# Nanobody mutations against the RRM domain of mouse G-rich sequence factor 1

A phenylalanine on a β-strand was the most distinctive residue of this site on the target, an RNA recognition motif (RRM) domain of mouse G-rich sequence factor 1. It shared the strands with a proline, an isoleucine and several charged residues, while a loop supplied a histidine and a helix offered leucines among polar side chains. The binder was a nanobody (VHH), whose variable loops are called CDR1, CDR2 and CDR3.

Target sequence: GVVRLRGLPYSCNEKDIVDFFAGLNIVDITFVMDYRGRRKTGEAYVQFEEPEMANQALLKHREEIGNRYIEIFPSRR

Starting nanobody: QLQLVESGGGLVQAGGSMRLSCAASRNISSDIMGWHRQAPGKQRELVAKILRGSINYADSVKGRFTISRDNTKNTVYLQMNSLKVEDTAVYYCAAIDLELMELYWGQGTQVTVSS

Computed backbone of the complex, before any changes:
Amino acid sequence: GVVRLRGLPYSCNEKDIVDFFAGLNIVDITFVMDYRGRRKTGEAYVQFEEPEMANQALLKHREEIGNRYIEIFPSRR
Amino acid sequence: QLQLVESGGGLVQAGGSMRLSCAASRNISSDIMGWHRQAPGKQRELVAKILRGSINYADSVKGRFTISRDNTKNTVYLQMNSLKVEDTAVYYCAAIDLELMELYWGQGTQVTVSS
Repeated sequence: GVVRLRGLPYSCNEKDIVDFFAGLNIVDITFVMDYRGRRKTGEAYVQFEEPEMANQALLKHREEIGNRYIEIFPSRR
Repeated sequence: QLQLVESGGGLVQAGGSMRLSCAASRNISSDIMGWHRQAPGKQRELVAKILRGSINYADSVKGRFTISRDNTKNTVYLQMNSLKVEDTAVYYCAAIDLELMELYWGQGTQVTVSS
């Protein structure tokens, strides 16, 4: 189960994502970088161990990291 | 698109129970379904939401309210137990269509809890 995150602070790191999804087992996190590979764009893909964990992640749509609301979308990548 | 119709609200004494229903105009098995409420003079707040078997509750209702759904009837329920005067509000059914990422609301049903 994969979700796409949008609206992340560009300073957001893997620990922030793990803490945000506390209790859900993450297999992979991929931050979307600009075409030059220099800066995070504020999007990321998160793969969970089980589909149920992706459903739980989707329920966190518009919860905050820092002072930013995070949009969470279903994804295939 | 998607139409949502709430029912089951009314007047109830504190400590009582009430079950709200939300009938959807199409299959909702893949949608995020939820209940929100708006008390007089307050902003609308999340009460509960469900996606398939995954459920989230507001802290203020955890242990007292139960969200469930019957996909064969395209219906979502909110079982409210141990009601408090503070639970008095208009309760709204909401749906997020995950393909369109569109949010749909019902018209609301009044729940009044008297002491």

Every structure and every effect on binding described here was predicted by computation, not measured. Residues are numbered sequentially along each chain, without an antibody numbering scheme. At each step, a script mutated the reference, meaning the best design so far, and the variant was compared with it. The first reference was the starting nanobody, which could not be placed reliably on the target.

Step 1. The CDR2 mutations L51S and S54T ranked lower than the reference. One exchanged a hydrophobic leucine for a small polar side chain, and the other added a methyl group beside a hydroxyl. Neither design had a dependable pose, so contacts could not explain the result.

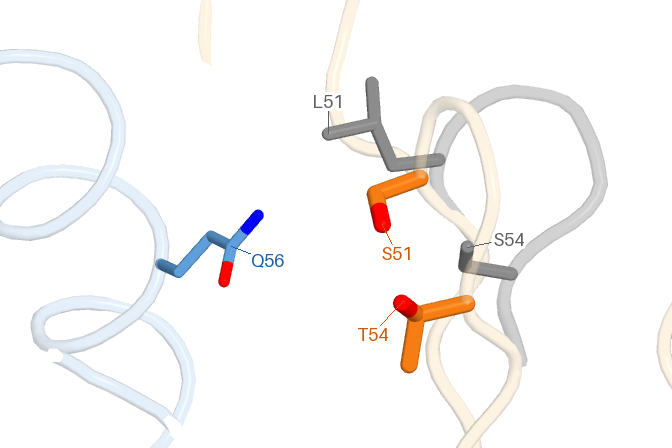
L51S and S54T near target Q56, with the old binder laid onto the new pose, old side chains in gray, new ones in orange and target residues in blue. Only one of the repeated predictions is pictured each time, with dashes for its possible hydrogen bonds; some don't hold up in repeat predictions, and the text doesn't count them.

Step 2. Together, G53V and S54D were predicted to impair binding. Valine restricts a backbone that glycine leaves flexible, and aspartate adds a negative charge. Either might have disturbed CDR2, but the placement was too uncertain to tell.

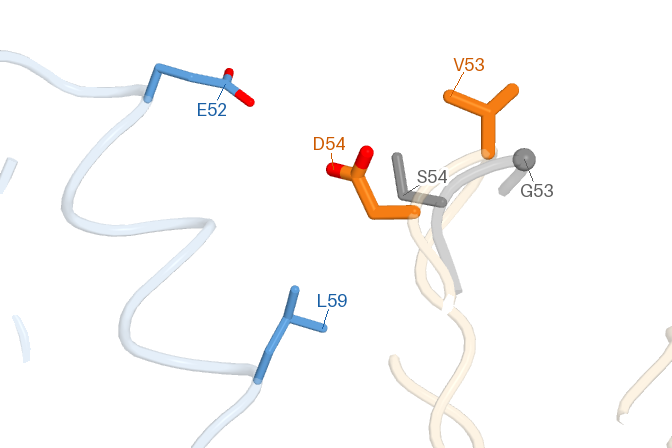
G53V and S54D with target E52 and L59, the old binder overlaid on the new pose.

Step 3. A variant carrying L51I and S54K underperformed in silico. It moved the side-chain branch at binder position 51 closer to the backbone and put a long, positive side chain at 54. Again, there was no trustworthy interface to interpret.

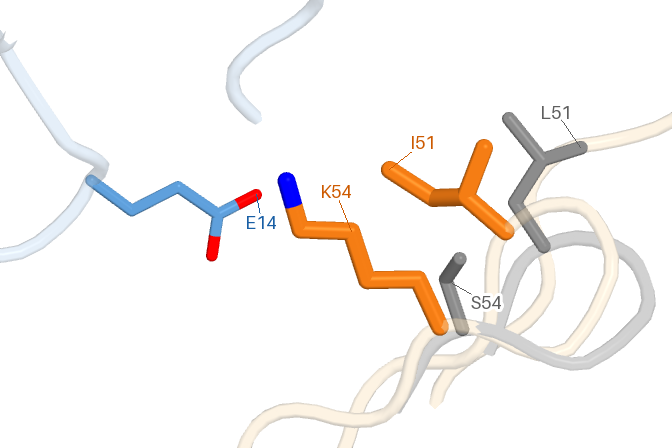
L51I and S54K with target E14, the old binder overlaid on the new pose.

Step 4. Pairing I32L in CDR1 with M101E in CDR3 gave weaker predicted binding. The first reshaped a hydrophobic side chain, while the second replaced one with an acid. With the pose unresolved, the loss could not be traced to any contact.

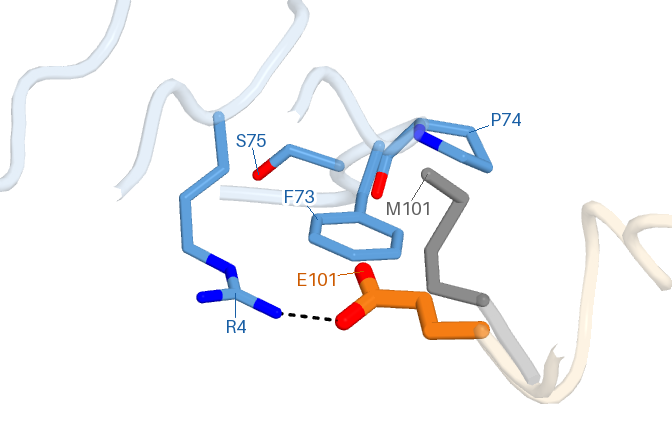
M101E with target R4, F73, P74 and S75, the old binder overlaid on the new pose.

Step 5. On its own, L51V was predicted to be damaging. The shorter, β-branched valine thus served less well than leucine at this CDR2 position. Reduced reach was a possible reason, though no reliable structure supported it.

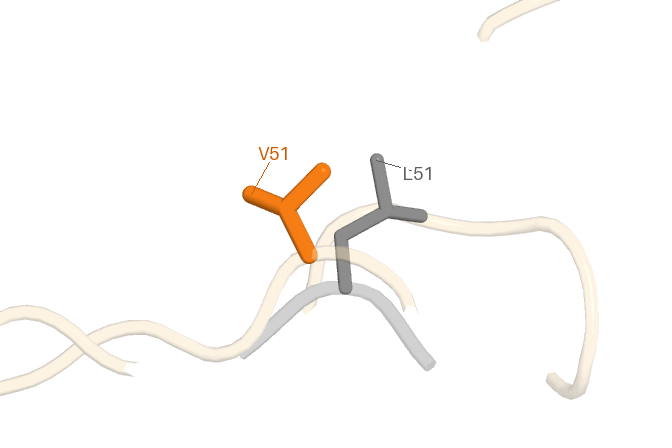
L51V, the old binder overlaid on the new pose, with no target residue close enough to draw.

Step 6. The combination of S54H and M101I ranked lower. It introduced a ring into CDR2 and a stiffer hydrophobic side chain into CDR3, and the binder still had no settled position. The starting nanobody remained the reference.

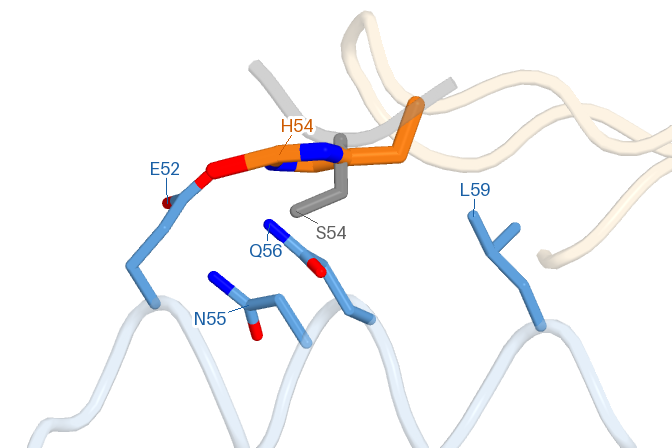
S54H with target E52, N55, Q56 and L59.

Step 7. The CDR3 mutation L103D was predicted to improve binding. The binder could now be placed with confidence, and its D103 formed a salt bridge with target R62, on a strand. Leucine cannot pair with an arginine's positive charge, so the new carboxylate plausibly helped fix the binder's orientation. L103D was carried forward.

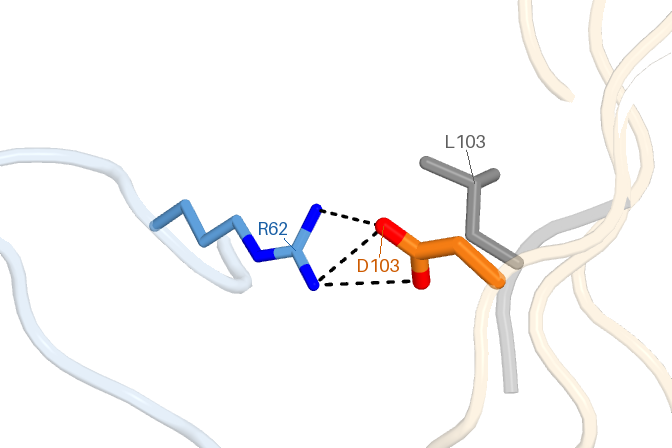
L103D with target R62.

Step 8. With L98F and D103I, both in CDR3, predicted binding was much weaker. In the reference, binder L98 rested against target P74 and binder D103 paired with target R62, whereas the variant had no dependable pose. Isoleucine removed the charge needed for that salt bridge, and phenylalanine may have fitted poorly, but their effects could not be separated.

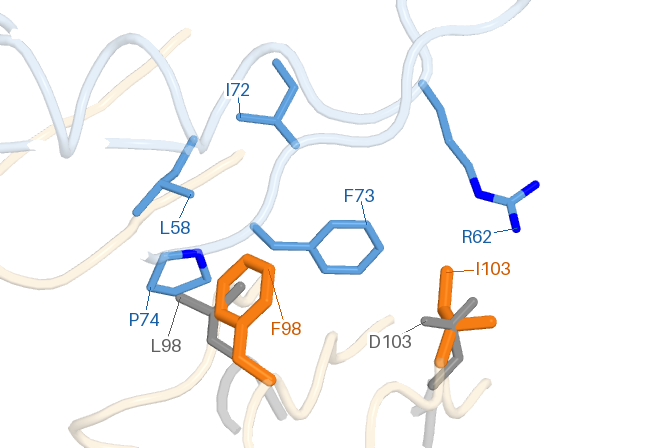
L98F and D103I with target L58, R62, I72, F73 and P74.

Step 9. The pair S54E and D103K ranked far lower. Binder S54 had lain against target N55 and Q56 on the helix, hydrogen-bonding to the latter, and the variant could no longer be placed reliably. Lysine put a positive charge where an acid had met target R62, a likely penalty, although the larger, charged glutamate may also have contributed.

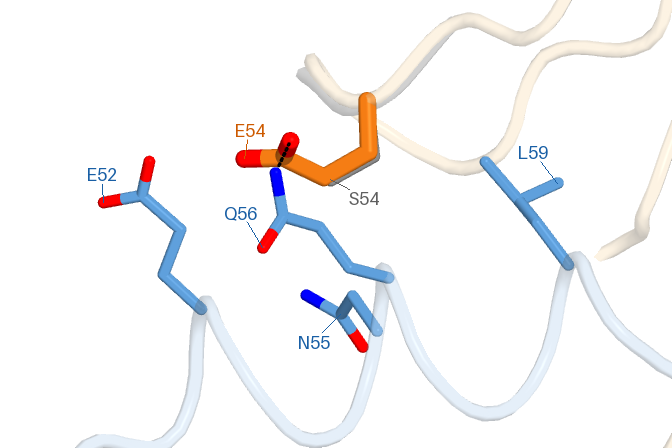
S54E with target E52, N55, Q56 and L59.

Step 10. A design with I55T in CDR2 and M101E in CDR3 outperformed the reference in silico by a wide margin. Binder I55 had only grazed target Q56 and L59, whereas T55 made a backbone hydrogen bond to Q56. Binder M101 had leaned on target H61 and F73. Its replacement, E101, kept the F73 contact and formed a salt bridge with target R6, despite lying near the like charge of target E71. Elsewhere, binder K49 gained a salt bridge with target E63, binder L98 reached target H61 and F73, and binder I32 lost contact with target L59. The pairing with R6 was a plausible contributor, but neither mutation was tested alone, and M101E had been part of a losing pair in step 4. Any benefit may have depended on its company, such as binder D103 or T55. Both mutations were kept.

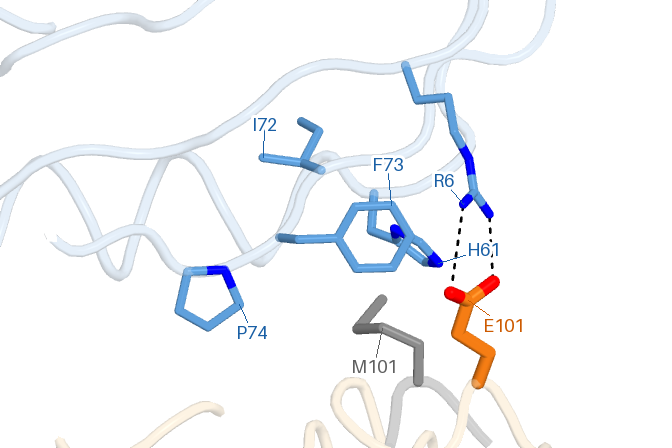
M101E with target R6, H61, I72, F73 and P74.

Step 11. In CDR2, L51Y and S54A were predicted to be advantageous. Binder Y51 covered the same helix residues as leucine had, target N55, L58 and L59, perhaps more fully with its broad ring. Binder A54 retained serine's contacts with target N55 and Q56, adding one with L59 and a backbone hydrogen bond to target E52. Since alanine's side chain cannot hydrogen-bond, that bond probably reflected how the loop sat. Binder I32 and R52 also gained contacts with target H61 and N55, respectively, while binder K49 lost its bridge to target E63 and binder L98 left H61. The gain belonged to the pair, and both entered the reference.

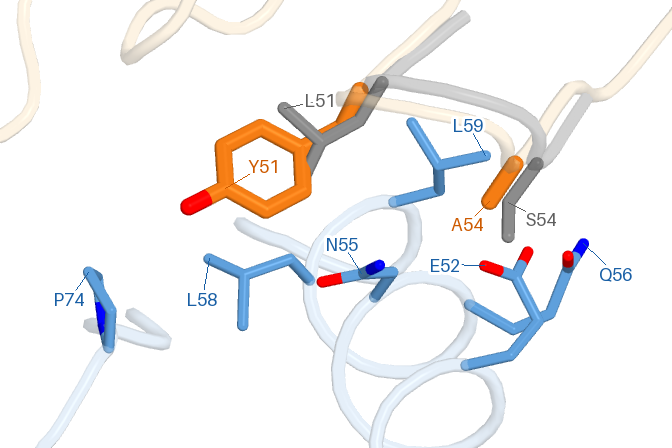
L51Y and S54A with target E52, N55, Q56, L58, L59 and P74.

Step 12. The binder mutations R52E and E101D were predicted to impair binding severely. Position 52 in CDR2 still touched target N55 after its charge was reversed. Binder D101 bridged to target R62 as well as R6 and stayed near target E71, but it lost glutamate's contact with target F73. The shorter acid may have given up useful packing, or the new CDR2 glutamate may have been ill-suited to a helix carrying its own acid. An added salt bridge did not guarantee a better design.

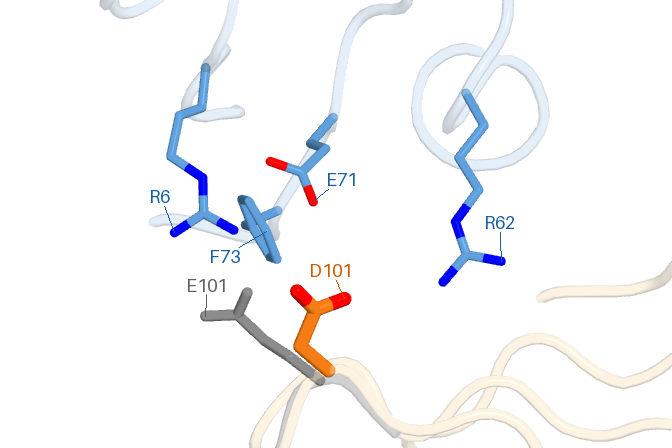
E101D with target R6, R62, E71 and F73.

Step 13. Introducing Y51Q and N56S into CDR2 made predicted binding much weaker. Binder Q51 stayed against target L58 and L59 but lost tyrosine's contact with target N55. Binder position 56 only brushed target L59 before and after, and binder L98 regained target H61. Losing the ring against the helix seemed the likelier cause, although this step did not isolate it.

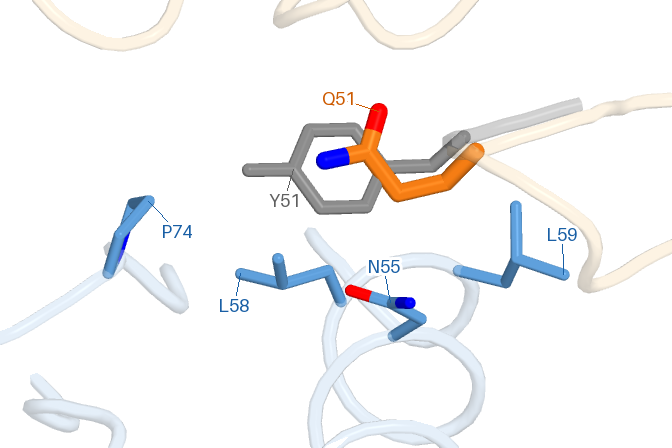
Y51Q with target N55, L58, L59 and P74.

Step 14. Combining K49I in CDR2 with E101M in CDR3 was predicted to be highly damaging. Binder I49 still met target L59 but could not make lysine's hydrogen bond to that residue's backbone. Binder M101 lay against target H61, E71 and F73, with no salt bridge to R6. Binder Y51 also lost target L59, and binder L98 lost target F73. Relieving the repulsion near E71 apparently did not make up for these losses.

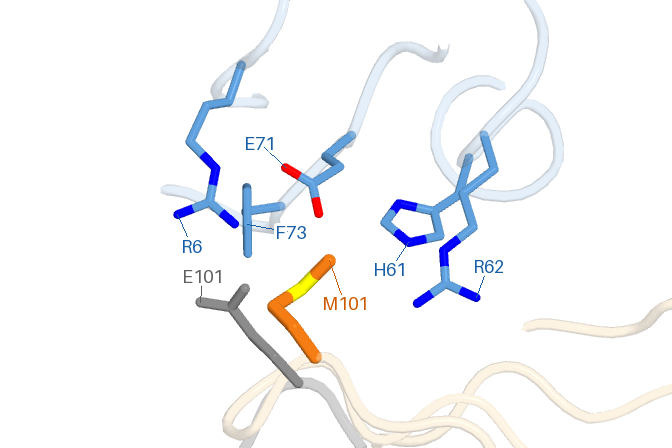
E101M with target R6, H61, R62, E71 and F73.

Step 15. The CDR2 pair R52S and N56I underperformed in silico. Binder S52 scarcely reached target N55, against which arginine had rested. Binder I56 made fuller contact with target L59 than asparagine had, but binder A54 lost its own contact with that leucine. The added hydrophobic packing may therefore have merely displaced existing packing.

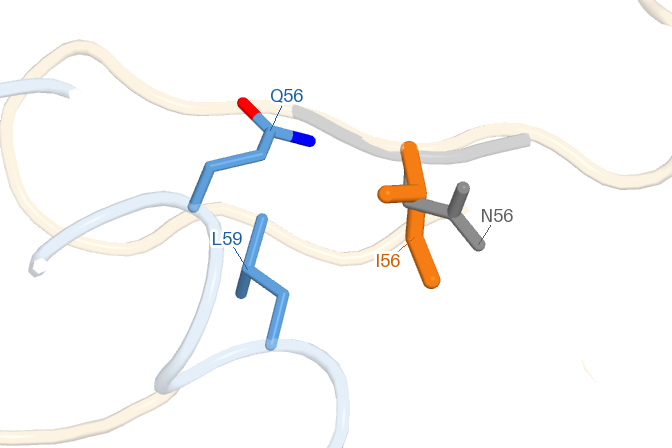
N56I with target Q56 and L59.

Step 16. With Y51N and L98H, the design ranked far lower. In the reference, binder Y51 lay along target N55, L58 and L59, and binder L98 sat against target F73 and P74. The variant had no reliable placement. More polar side chains probably suited these largely nonpolar patches poorly, though the share of each mutation was unknown.

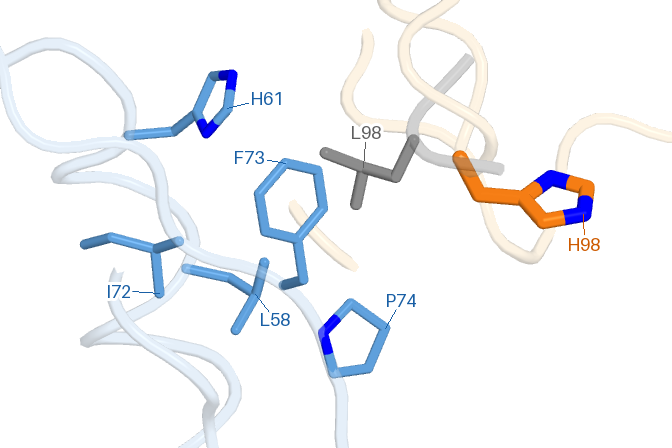
L98H with target L58, H61, I72, F73 and P74, the variant overlaid on the earlier design's pose.

Step 17. Tested alone, I32L in CDR1 was predicted to be tolerated, ranking about level with the reference. Isoleucine had touched target L58 and H61, while leucine kept only H61. Binder K49 recovered its salt bridge with target E63, but binder Y51 lost target L59 and binder I96 lost target H61. These shifts appeared to cancel out, and the reference retained I32.

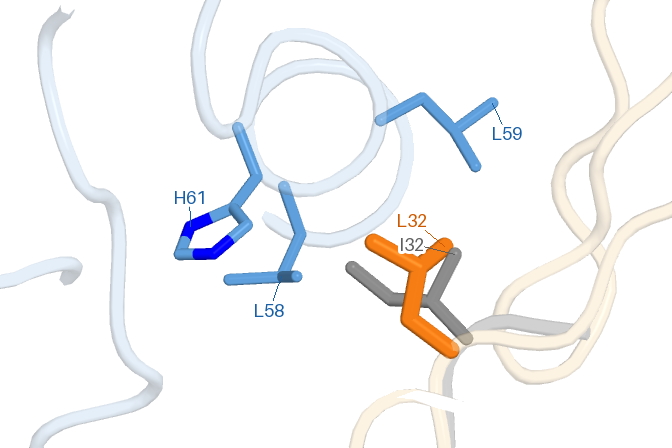
I32L with target L58, L59 and H61.

Step 18. The single CDR3 mutation L98S left predicted binding much weaker. Leucine had nestled against target F73 and P74, which serine hardly reached, and binder I32 also lost contact with target H61. With no second mutation involved, this suggested that the two rings needed a substantial nonpolar partner.

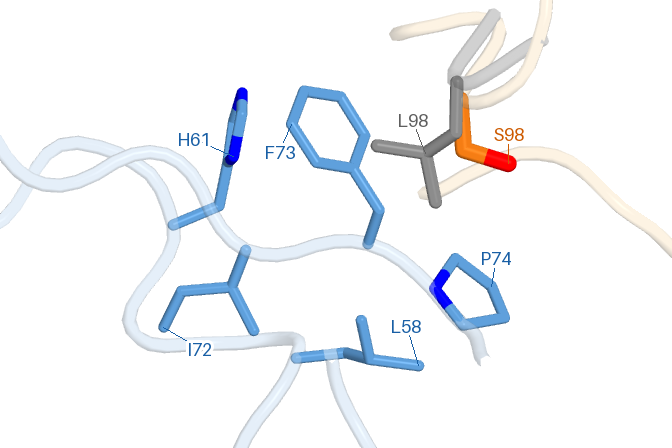
L98S with target L58, H61, I72, F73 and P74.

The best design overall came from step 11 and carried L51Y, S54A, I55T, M101E and L103D. It ranked far higher than the starting nanobody, and its interface was predicted with confidence.

Final nanobody: QLQLVESGGGLVQAGGSMRLSCAASRNISSDIMGWHRQAPGKQRELVAKIYRGATNYADSVKGRFTISRDNTKNTVYLQMNSLKVEDTAVYYCAAIDLELEEDYWGQGTQVTVSS

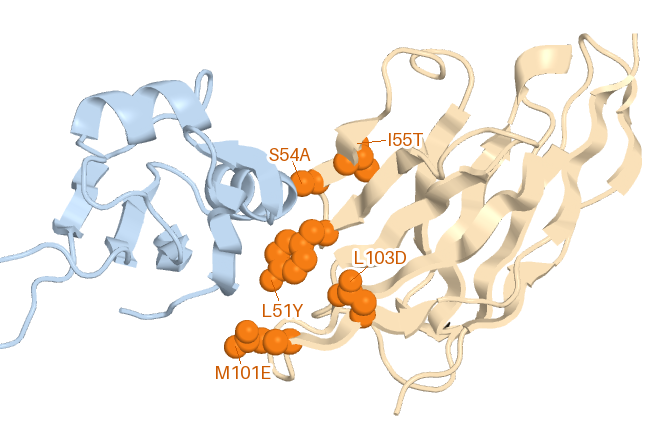
The whole final complex, with the target in pale blue, the binder in pale orange and the side chains that differ from the start as orange spheres.

On the target's strands, the predictions favored a CDR3 that combined acids with hydrophobic packing. The clearest evidence, from single mutations, supported aspartate at binder position 103 opposite target R62, and leucine at 98 against target F73 and P74. Paired mutations pointed to glutamate at binder position 101, where it reached target R6 while still touching F73. Binder I96 and I32 covered target H61, and leucine was tolerated at 32.

Along the target's helix, the predictions favored a close-fitting CDR2, although most of this evidence came from pairs. Tyrosine at binder position 51 lay against target N55, L58 and L59, while a small alanine at 54 and threonine at 55 made backbone hydrogen bonds to the helix. The long side chains of binder K49 and R52 reached the backbone of target L59 and target N55, respectively.

The predictions argued against serine at binder position 98 and, less directly, against removing or reversing the charge at 103, shortening or neutralizing the acid at 101, or replacing the ring at 51 with a polar amide. Overall, they favored a binder that met the target's arginines with acids while keeping its phenylalanine, proline and helix leucines covered.